Side chains at the interface of a minibinder for uL18c

The starting design is a 69-residue minibinder that rests its first helix, its fourth strand and the preceding loop against large ribosomal subunit protein uL18c. All structures and binding effects here are computed, not measured in a laboratory.

Target: MKRTNKIKGTLERPRLSVFRSNCHIYAQVIDDSSGMTIVSTSTLDKDVKSLLNNTSTCEASKIVGQVIAKKTLARNIKQVIFDRGKRVYHGRISALAEAARESGLEF

Starting design: SDAERRRIFERIARDFFANAGIPNPKIEYHYADGNATTIVTHDGRRYRFRVRFDADGNILDFDLRRLPN

This is the structural model for those sequences.
């Protein structure tokens, strides 16, 4: 079984998809039933990047988690399904997830 | 600038496609109305990647998804 996007979100409980590269971390909230991204953010976004000295840190991931949660809540969505993709890094991935939860997302 | 947008787009797209299991995608930069897009086919699956830029070249949002067959 290949590890691809097997987790499915709905409009009522969309999928919070998170992945990282060496230098950046990316988050998007997806309604898999319509195939649409509802909101997204990353360490490449101006609003996120302006708050950071280094985009590859757990601090950067925390900021991304806060921002994606804020955007998601602004759409009246509180419950998501967390999807960390193929590879898991406890540090930056968990920092993002913890910050998103602290900011009001339920998963 | 368009050259700067293209470089940013291609870097992000490579990151997203690698995460989706597609190394070295053939990225064809298409830009219109603030949106940069590409569609990549790999092993019979179609993927769309899109980045929306503001007038100053800052990223407003992005979307990578596997398209239905």
């Amino acid at each position: 079984m290949k590890r691809t996007n097997k987790i499915k979100g709905t409009l009522e409980r969309p999928r919070l998809s998170v992945f990282r590269s060496n230098c950046h971390i990316y988050a998007q909230v997806i309604d898999d039933s319509s195939g649409m991204t509802i909101v997204s953010t990353s360490t490449l976004d101006k609003d996120v990047k302006s708050l950071l000295n280094n985009t590859s840190t757990c601090e950067a991931s925390k900021i991304v988690g806060q921002v994606i949660a804020k955007k998601t809540l602004a759409r009246n969505i509180k419950q998501v399904i967390f999807d960390r993709g193929k590879r898991v890094y406890h540090g930056r991935i968990s920092a993002l997830a913890e910050a998103a939860r602290e900011s009001g997302l339920e998963f | 600038s368009d050259a700067e947008r293209r470089r940013i787009f291609e870097r992000i797209a490579r990151d997203f496609f690698a995460n989706a299991g597609i190394p070295n995608p053939k990225i064809e930069y298409h830009y219109a109305d603030g949106n940069a897009t590409t569609i990549v086919t790999h092993d019979g699956r179609r993927y769309r990647f899109r980045v929306r830029f503001d007038a100053d070249g800052n990223i407003l949002d992005f979307d990578l998804r596997r398209l239905p067959n």

On the binder's helix, Ile12, Asp15, Phe16 and Asn19 cover a patch formed by target Phe19, Ser21, Tyr26 and Leu44. The loop reaches target Lys46, and the strand runs past target Ser40, Gln28 and Thr37. Each mutant is built from and compared with the working design, the best one so far.

Binder Asn58 lies against target Lys46, and binder Asp63 hydrogen-bonds to target Thr37. Are N58D and D63S good or bad for binding?

Prediction: Neither, so the working design stays. Ser63 loses the hydrogen bond, while binder Asp54 gains a salt bridge and binder Ile59 a backbone hydrogen bond, both with target Lys46. These changes may offset each other.

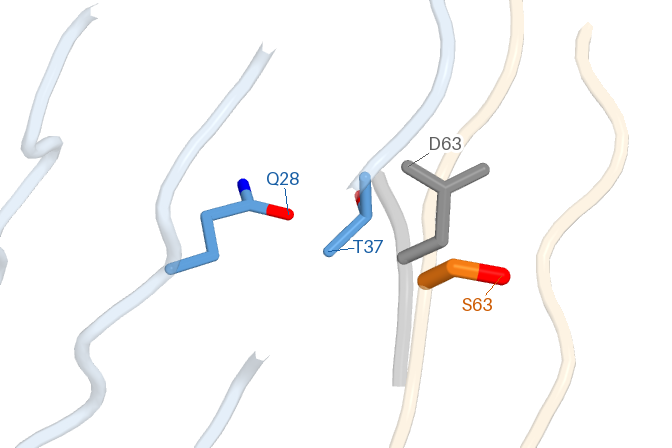
D63S near target Gln28 and Thr37, with the old side chain gray, the new one orange and target residues blue. In every panel, a dashed line is a polar contact in that particular model; the description keeps to bonds found in a majority of the models.

Binder Asp15 hydrogen-bonds to target Ser21 and Tyr26, while binder Leu60 grazes target Lys71. D15Q with L60M: gain, loss or wash?

Prediction: Loss. No reliable bound arrangement emerges. Aspartate's short, charged side chain may suit the two hydroxyls better than glutamine, though either replacement could be responsible.

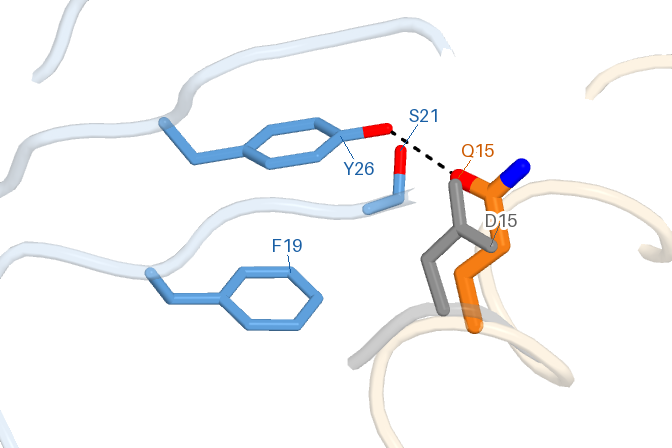
D15Q beside target Phe19, Ser21 and Tyr26.

N58L and L60R replace the binder residues next to target Lys46 and Lys71. True or false: this mutant binds less well than the working design?

Prediction: True. Its placement is uncertain, but arginine may be unwelcome near positively charged lysines.

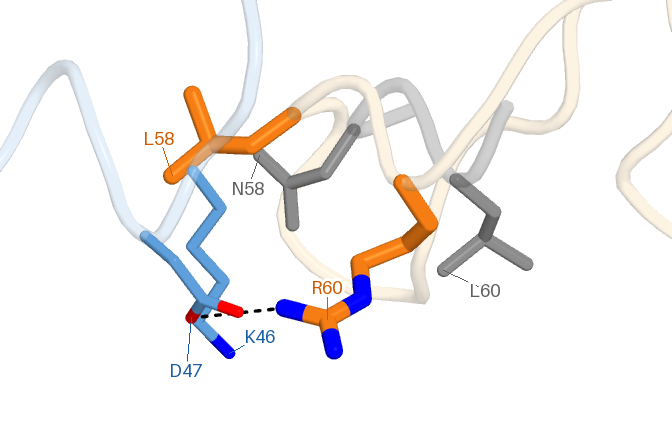
L60R and N58L with target Lys46 and Asp47.

D15Y changes the binder's partner for target Ser21 and Tyr26, and N58Q lengthens the side chain touching target Lys46. Does the grip weaken or strengthen?

Prediction: It weakens greatly, with no convincing fit. A bulky tyrosine probably cannot reproduce aspartate's hydrogen bonds.

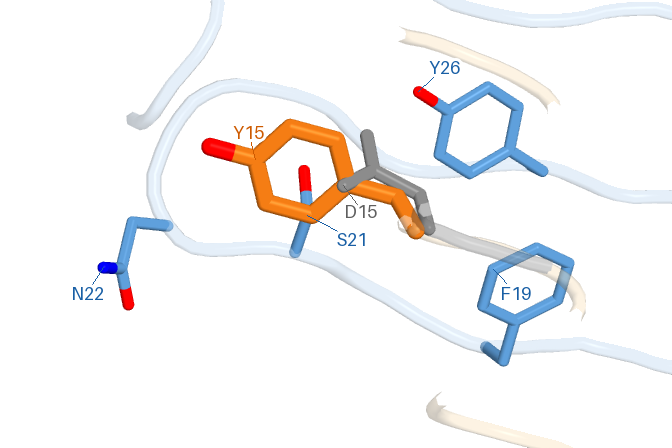
D15Y overlaid on the earlier design's pose, near target Phe19, Ser21 and Tyr26.

Binder Phe62 nestles against target Tyr26, Gln28 and Ser40 through Ser42, while binder Asn58 meets target Lys46. Are N58F and F62I good or bad for binding?

Prediction: Very bad. The binder has no dependable placement, so contacts cannot show whether adding one ring or removing the other costs more.

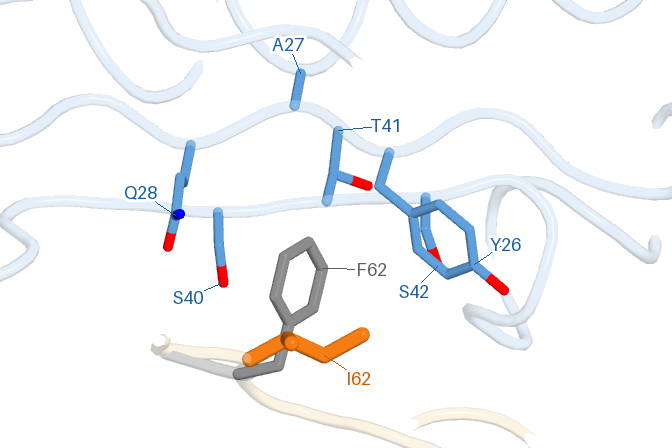
F62I superimposed on the earlier pose, with target Tyr26, Gln28 and Ser40.

Binder Asp15 and Phe62 both touch target Tyr26. Are D15V and F62N a gain, a loss or a wash?

Prediction: A large loss, leaving the binding geometry unresolved. Valine's side chain cannot hydrogen-bond to target Ser21 or Tyr26, a plausible cause, although the replacements are not separated here.

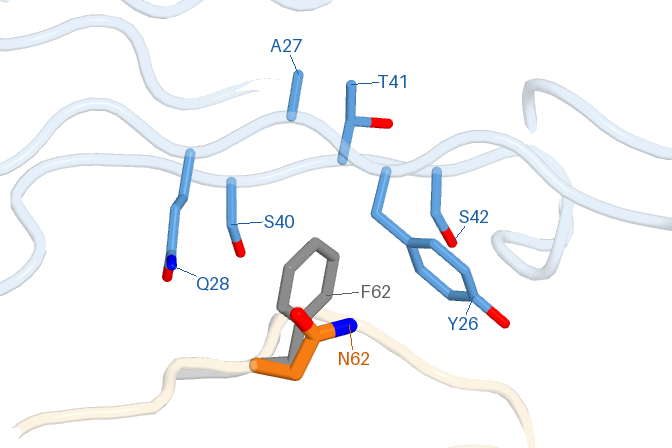
F62N laid onto the earlier pose, beside target Tyr26, Gln28 and Ser40.

Binder Phe16 sits against target Phe19 and Tyr26, and binder Ile59 against target Leu44. True or false: F16I with I59V weakens binding?

Prediction: False; it binds better and becomes the working design. The binder shifts, with Ile16 keeping only target Phe19. Val59 touches target Asp45 and forms a backbone hydrogen bond with target Lys46, which also gains a salt bridge to binder Asp54. The strand trades a hydrogen bond to target Gly35 for one to Thr37. The new seating may explain the gain, but neither replacement earns sole credit.

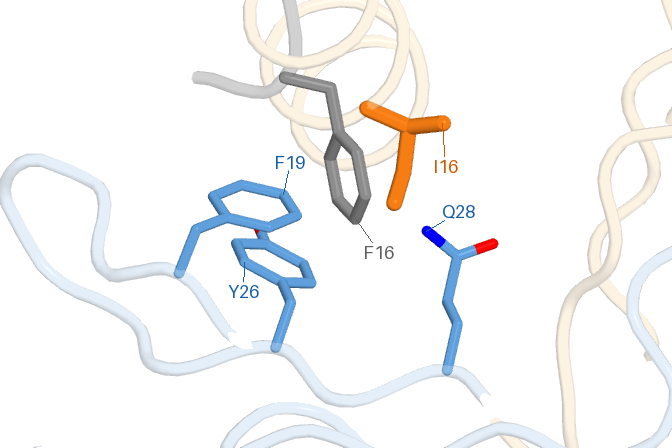
F16I among target Phe19, Tyr26 and Gln28.

Binder Val59 now meets target Asp45 and Lys46, while binder Asp61 brushes target Ser40 and Asp45. Do V59Y and D61N loosen or tighten the hold?

Prediction: They loosen it sharply, and no trustworthy complex emerges. Tyrosine may be too large for a spot that accepts valine or isoleucine.

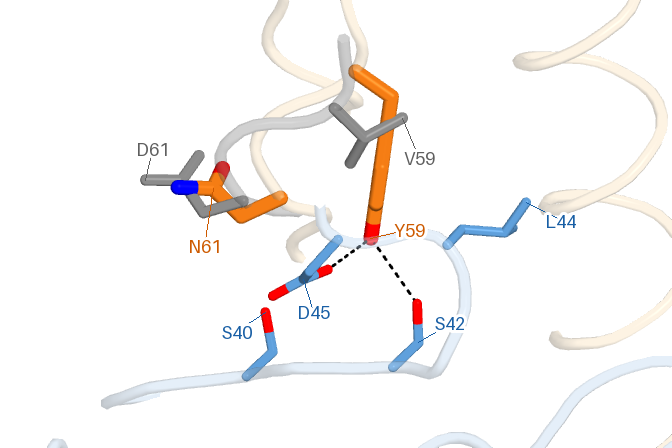
V59Y and D61N near target Ser40, Ser42, Leu44 and Asp45.

Binder Asp15 still bonds to target Ser21 and Tyr26, and binder Arg65 leans on target Met36. Good or bad for binding: D15S with R65K?

Prediction: Bad. Ser15 touches target Tyr26 but makes neither hydrogen bond, and Lys65 only skims target Gly35. The missing bonds are a likely cause, consistent with the other Asp15 replacements.

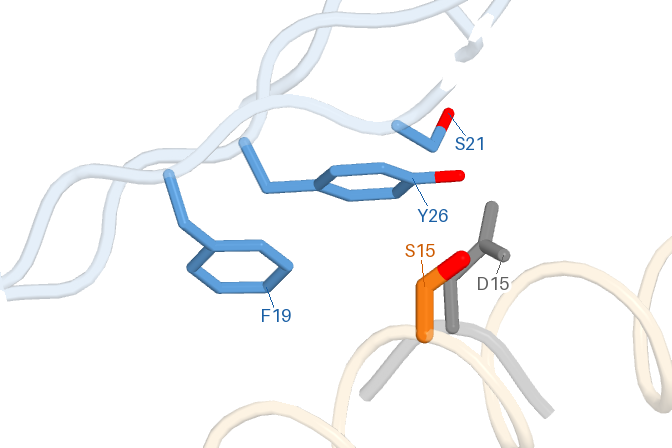
D15S facing target Phe19, Ser21 and Tyr26.

Binder Ile12 contacts target Tyr26 and Leu44, and binder Arg66 shares a backbone hydrogen bond with target Gly35. I12M with R66E: gain, loss or wash?

Prediction: Gain, and both are carried forward. Met12 keeps the same partners, while Glu66 has no lasting target contact. The contacts do not explain this result. Flexible methionine may fit more snugly, or glutamate may complement the target's overall positive charge.

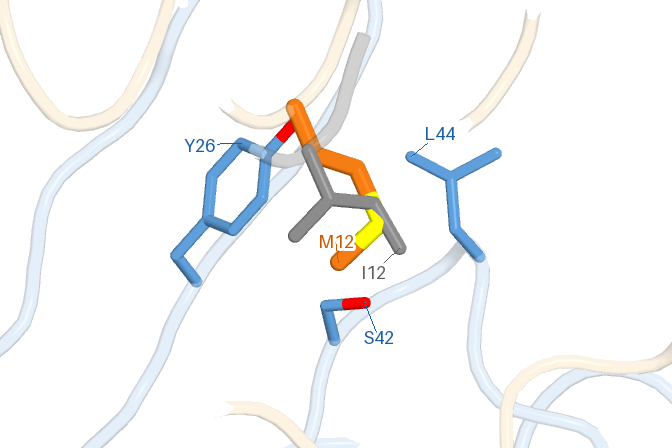
I12M alongside target Tyr26, Ser42 and Leu44.

Binder His42, on the second strand, has no regular target partner, and binder Leu60 lightly touches target Asp45, Lys46 and Lys71. True or false: H42W with L60N reduces binding?

Prediction: True. Asn60 gains a hydrogen bond to target Lys71 involving the backbone, and binder Val59 reaches target Leu44. These added contacts leave the decline unexplained.

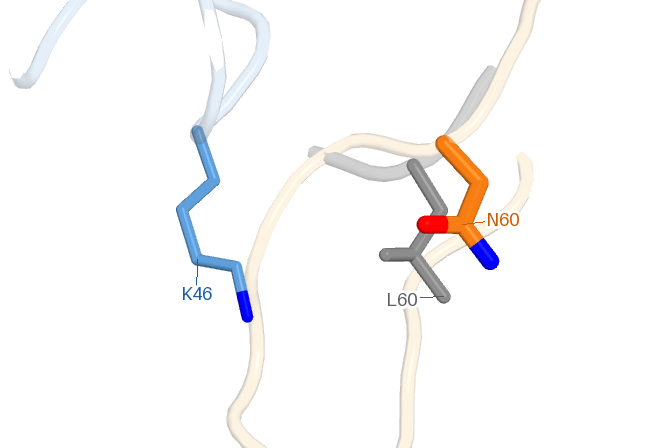
L60N near target Lys46.

Binder Asn58 touches target Lys46, and binder Phe62 covers the target surface around Tyr26, Gln28 and Ser40. Do N58D and F62Q weaken or strengthen the grip?

Prediction: They weaken it. Asp58 keeps its neighbor. Gln62 retains the backbone hydrogen bond to target Ser40 and bonds to target Asp45, but covers less surface. N58D appeared earlier in a neutral pair, which tentatively points to a poor fit for glutamine here.

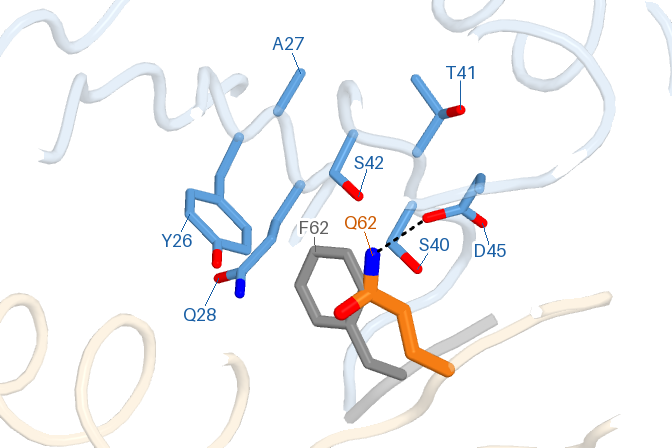
F62Q with target Tyr26, Gln28, Ser40 and Asp45.

Binder Ile16 rests on target Phe19, while binder Tyr47, on the third strand, makes no consistent target contact. Are I16V and Y47I good or bad for binding?

Prediction: Bad. Val16 touches target Phe19 and Tyr26, and Ile47 reaches target Met1, so the contacts offer no clear reason.

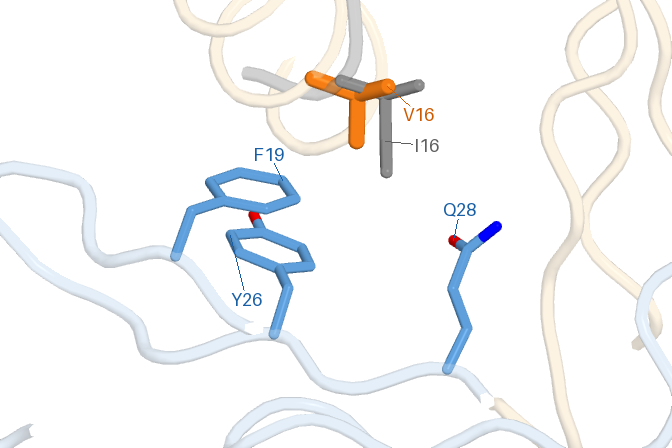
I16V beside target Phe19, Tyr26 and Gln28.

I16F restores the binder's ring beside target Phe19, while F62N removes the one against target Tyr26, Gln28 and Ser40. Gain, loss or wash?

Prediction: Gain, and both join the working design. Phe16 contacts target Phe19, Tyr26 and Gln28, while Asn62 keeps just the backbone hydrogen bond to target Ser40. The helix's ring seems to take over some packing from the strand's. F62N fared very poorly alongside D15V even with Phe16 present, so that loss may reflect the missing Asp15 or other sequence differences.

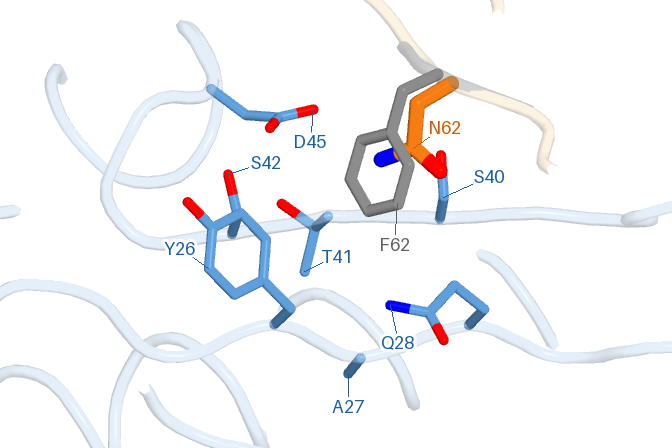
F62N near target Tyr26, Gln28, Ser40 and Asp45.

Binder Phe16 now spans target Phe19, Tyr26 and Gln28, and binder Asp63 bonds to the backbone and side chain of target Thr37. True or false: F16H with D63Q binds less well?

Prediction: True. His16 still touches both target rings and hydrogen-bonds to target Gln28, while Gln63 lies against target Met36 and Thr37 without hydrogen bonds. Either the more polar ring or the lost bonds could be to blame.

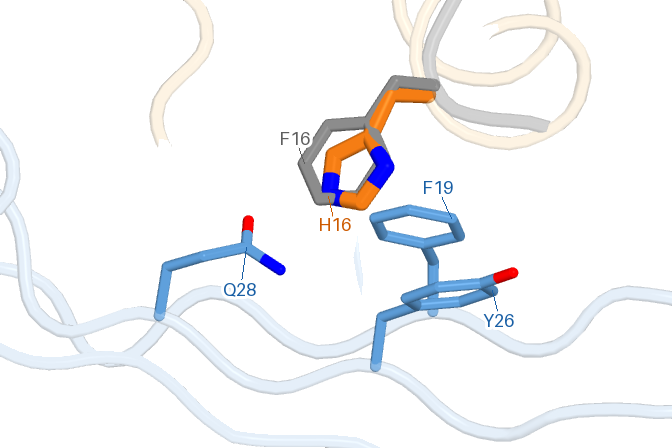
F16H facing target Phe19, Tyr26 and Gln28.

F16L replaces that same binder phenylalanine, and D54N neutralizes the loop's salt-bridge partner for target Lys46. Is the hold weaker or stronger?

Prediction: Much weaker. Leu16 keeps target Phe19 and Tyr26 but misses Gln28, and Asn54 hardly reaches target Lys46. Lost packing and lost charge pairing may both contribute.

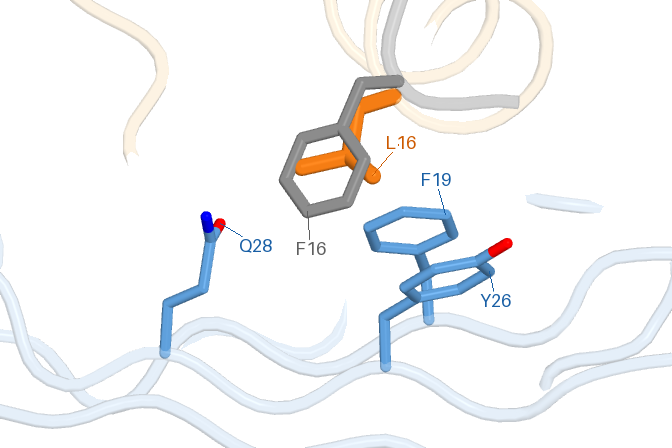
F16L among target Phe19, Tyr26 and Gln28.

The best design overall carries I12M, I59V, F62N and R66E, with binder Phe16 restored. It is predicted to bind far better than the start, through a confidently modelled interface.

Final design: SDAERRRIFERMARDFFANAGIPNPKIEYHYADGNATTIVTHDGRRYRFRVRFDADGNVLDNDLRELPN

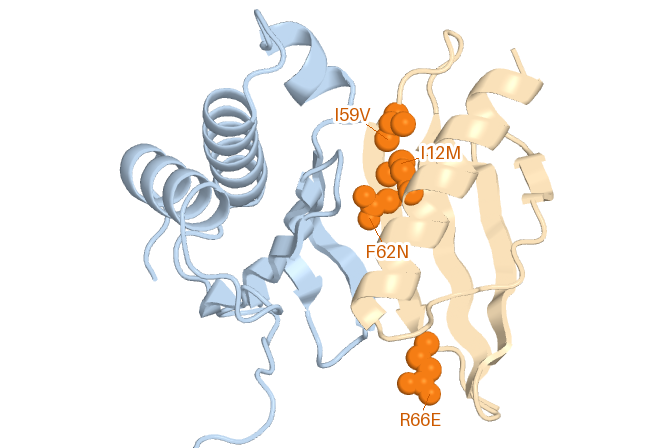
The final complex, with the target pale blue, the binder pale orange and side chains that differ from the start as orange spheres.

Because the replacements come in pairs, lessons about single positions are inferences. On the binder's helix, the predictions favor hydrophobic Met12 against target Tyr26 and Leu44, short, acidic Asp15 bonding to target Ser21 and Tyr26, and aromatic Phe16 across target Phe19, Tyr26 and Gln28. In the loop, they favor acidic Asp54 and compact Val59 holding target Lys46. On the strand, they favor Asp63 bonding to target Thr37 and a backbone bond from position 62 to target Ser40, where asparagine suffices in the final setting. They argue against replacing binder Asp15, putting a bulky ring at binder position 59, or giving up the binder's acids at 54 and 63 along with its Phe16.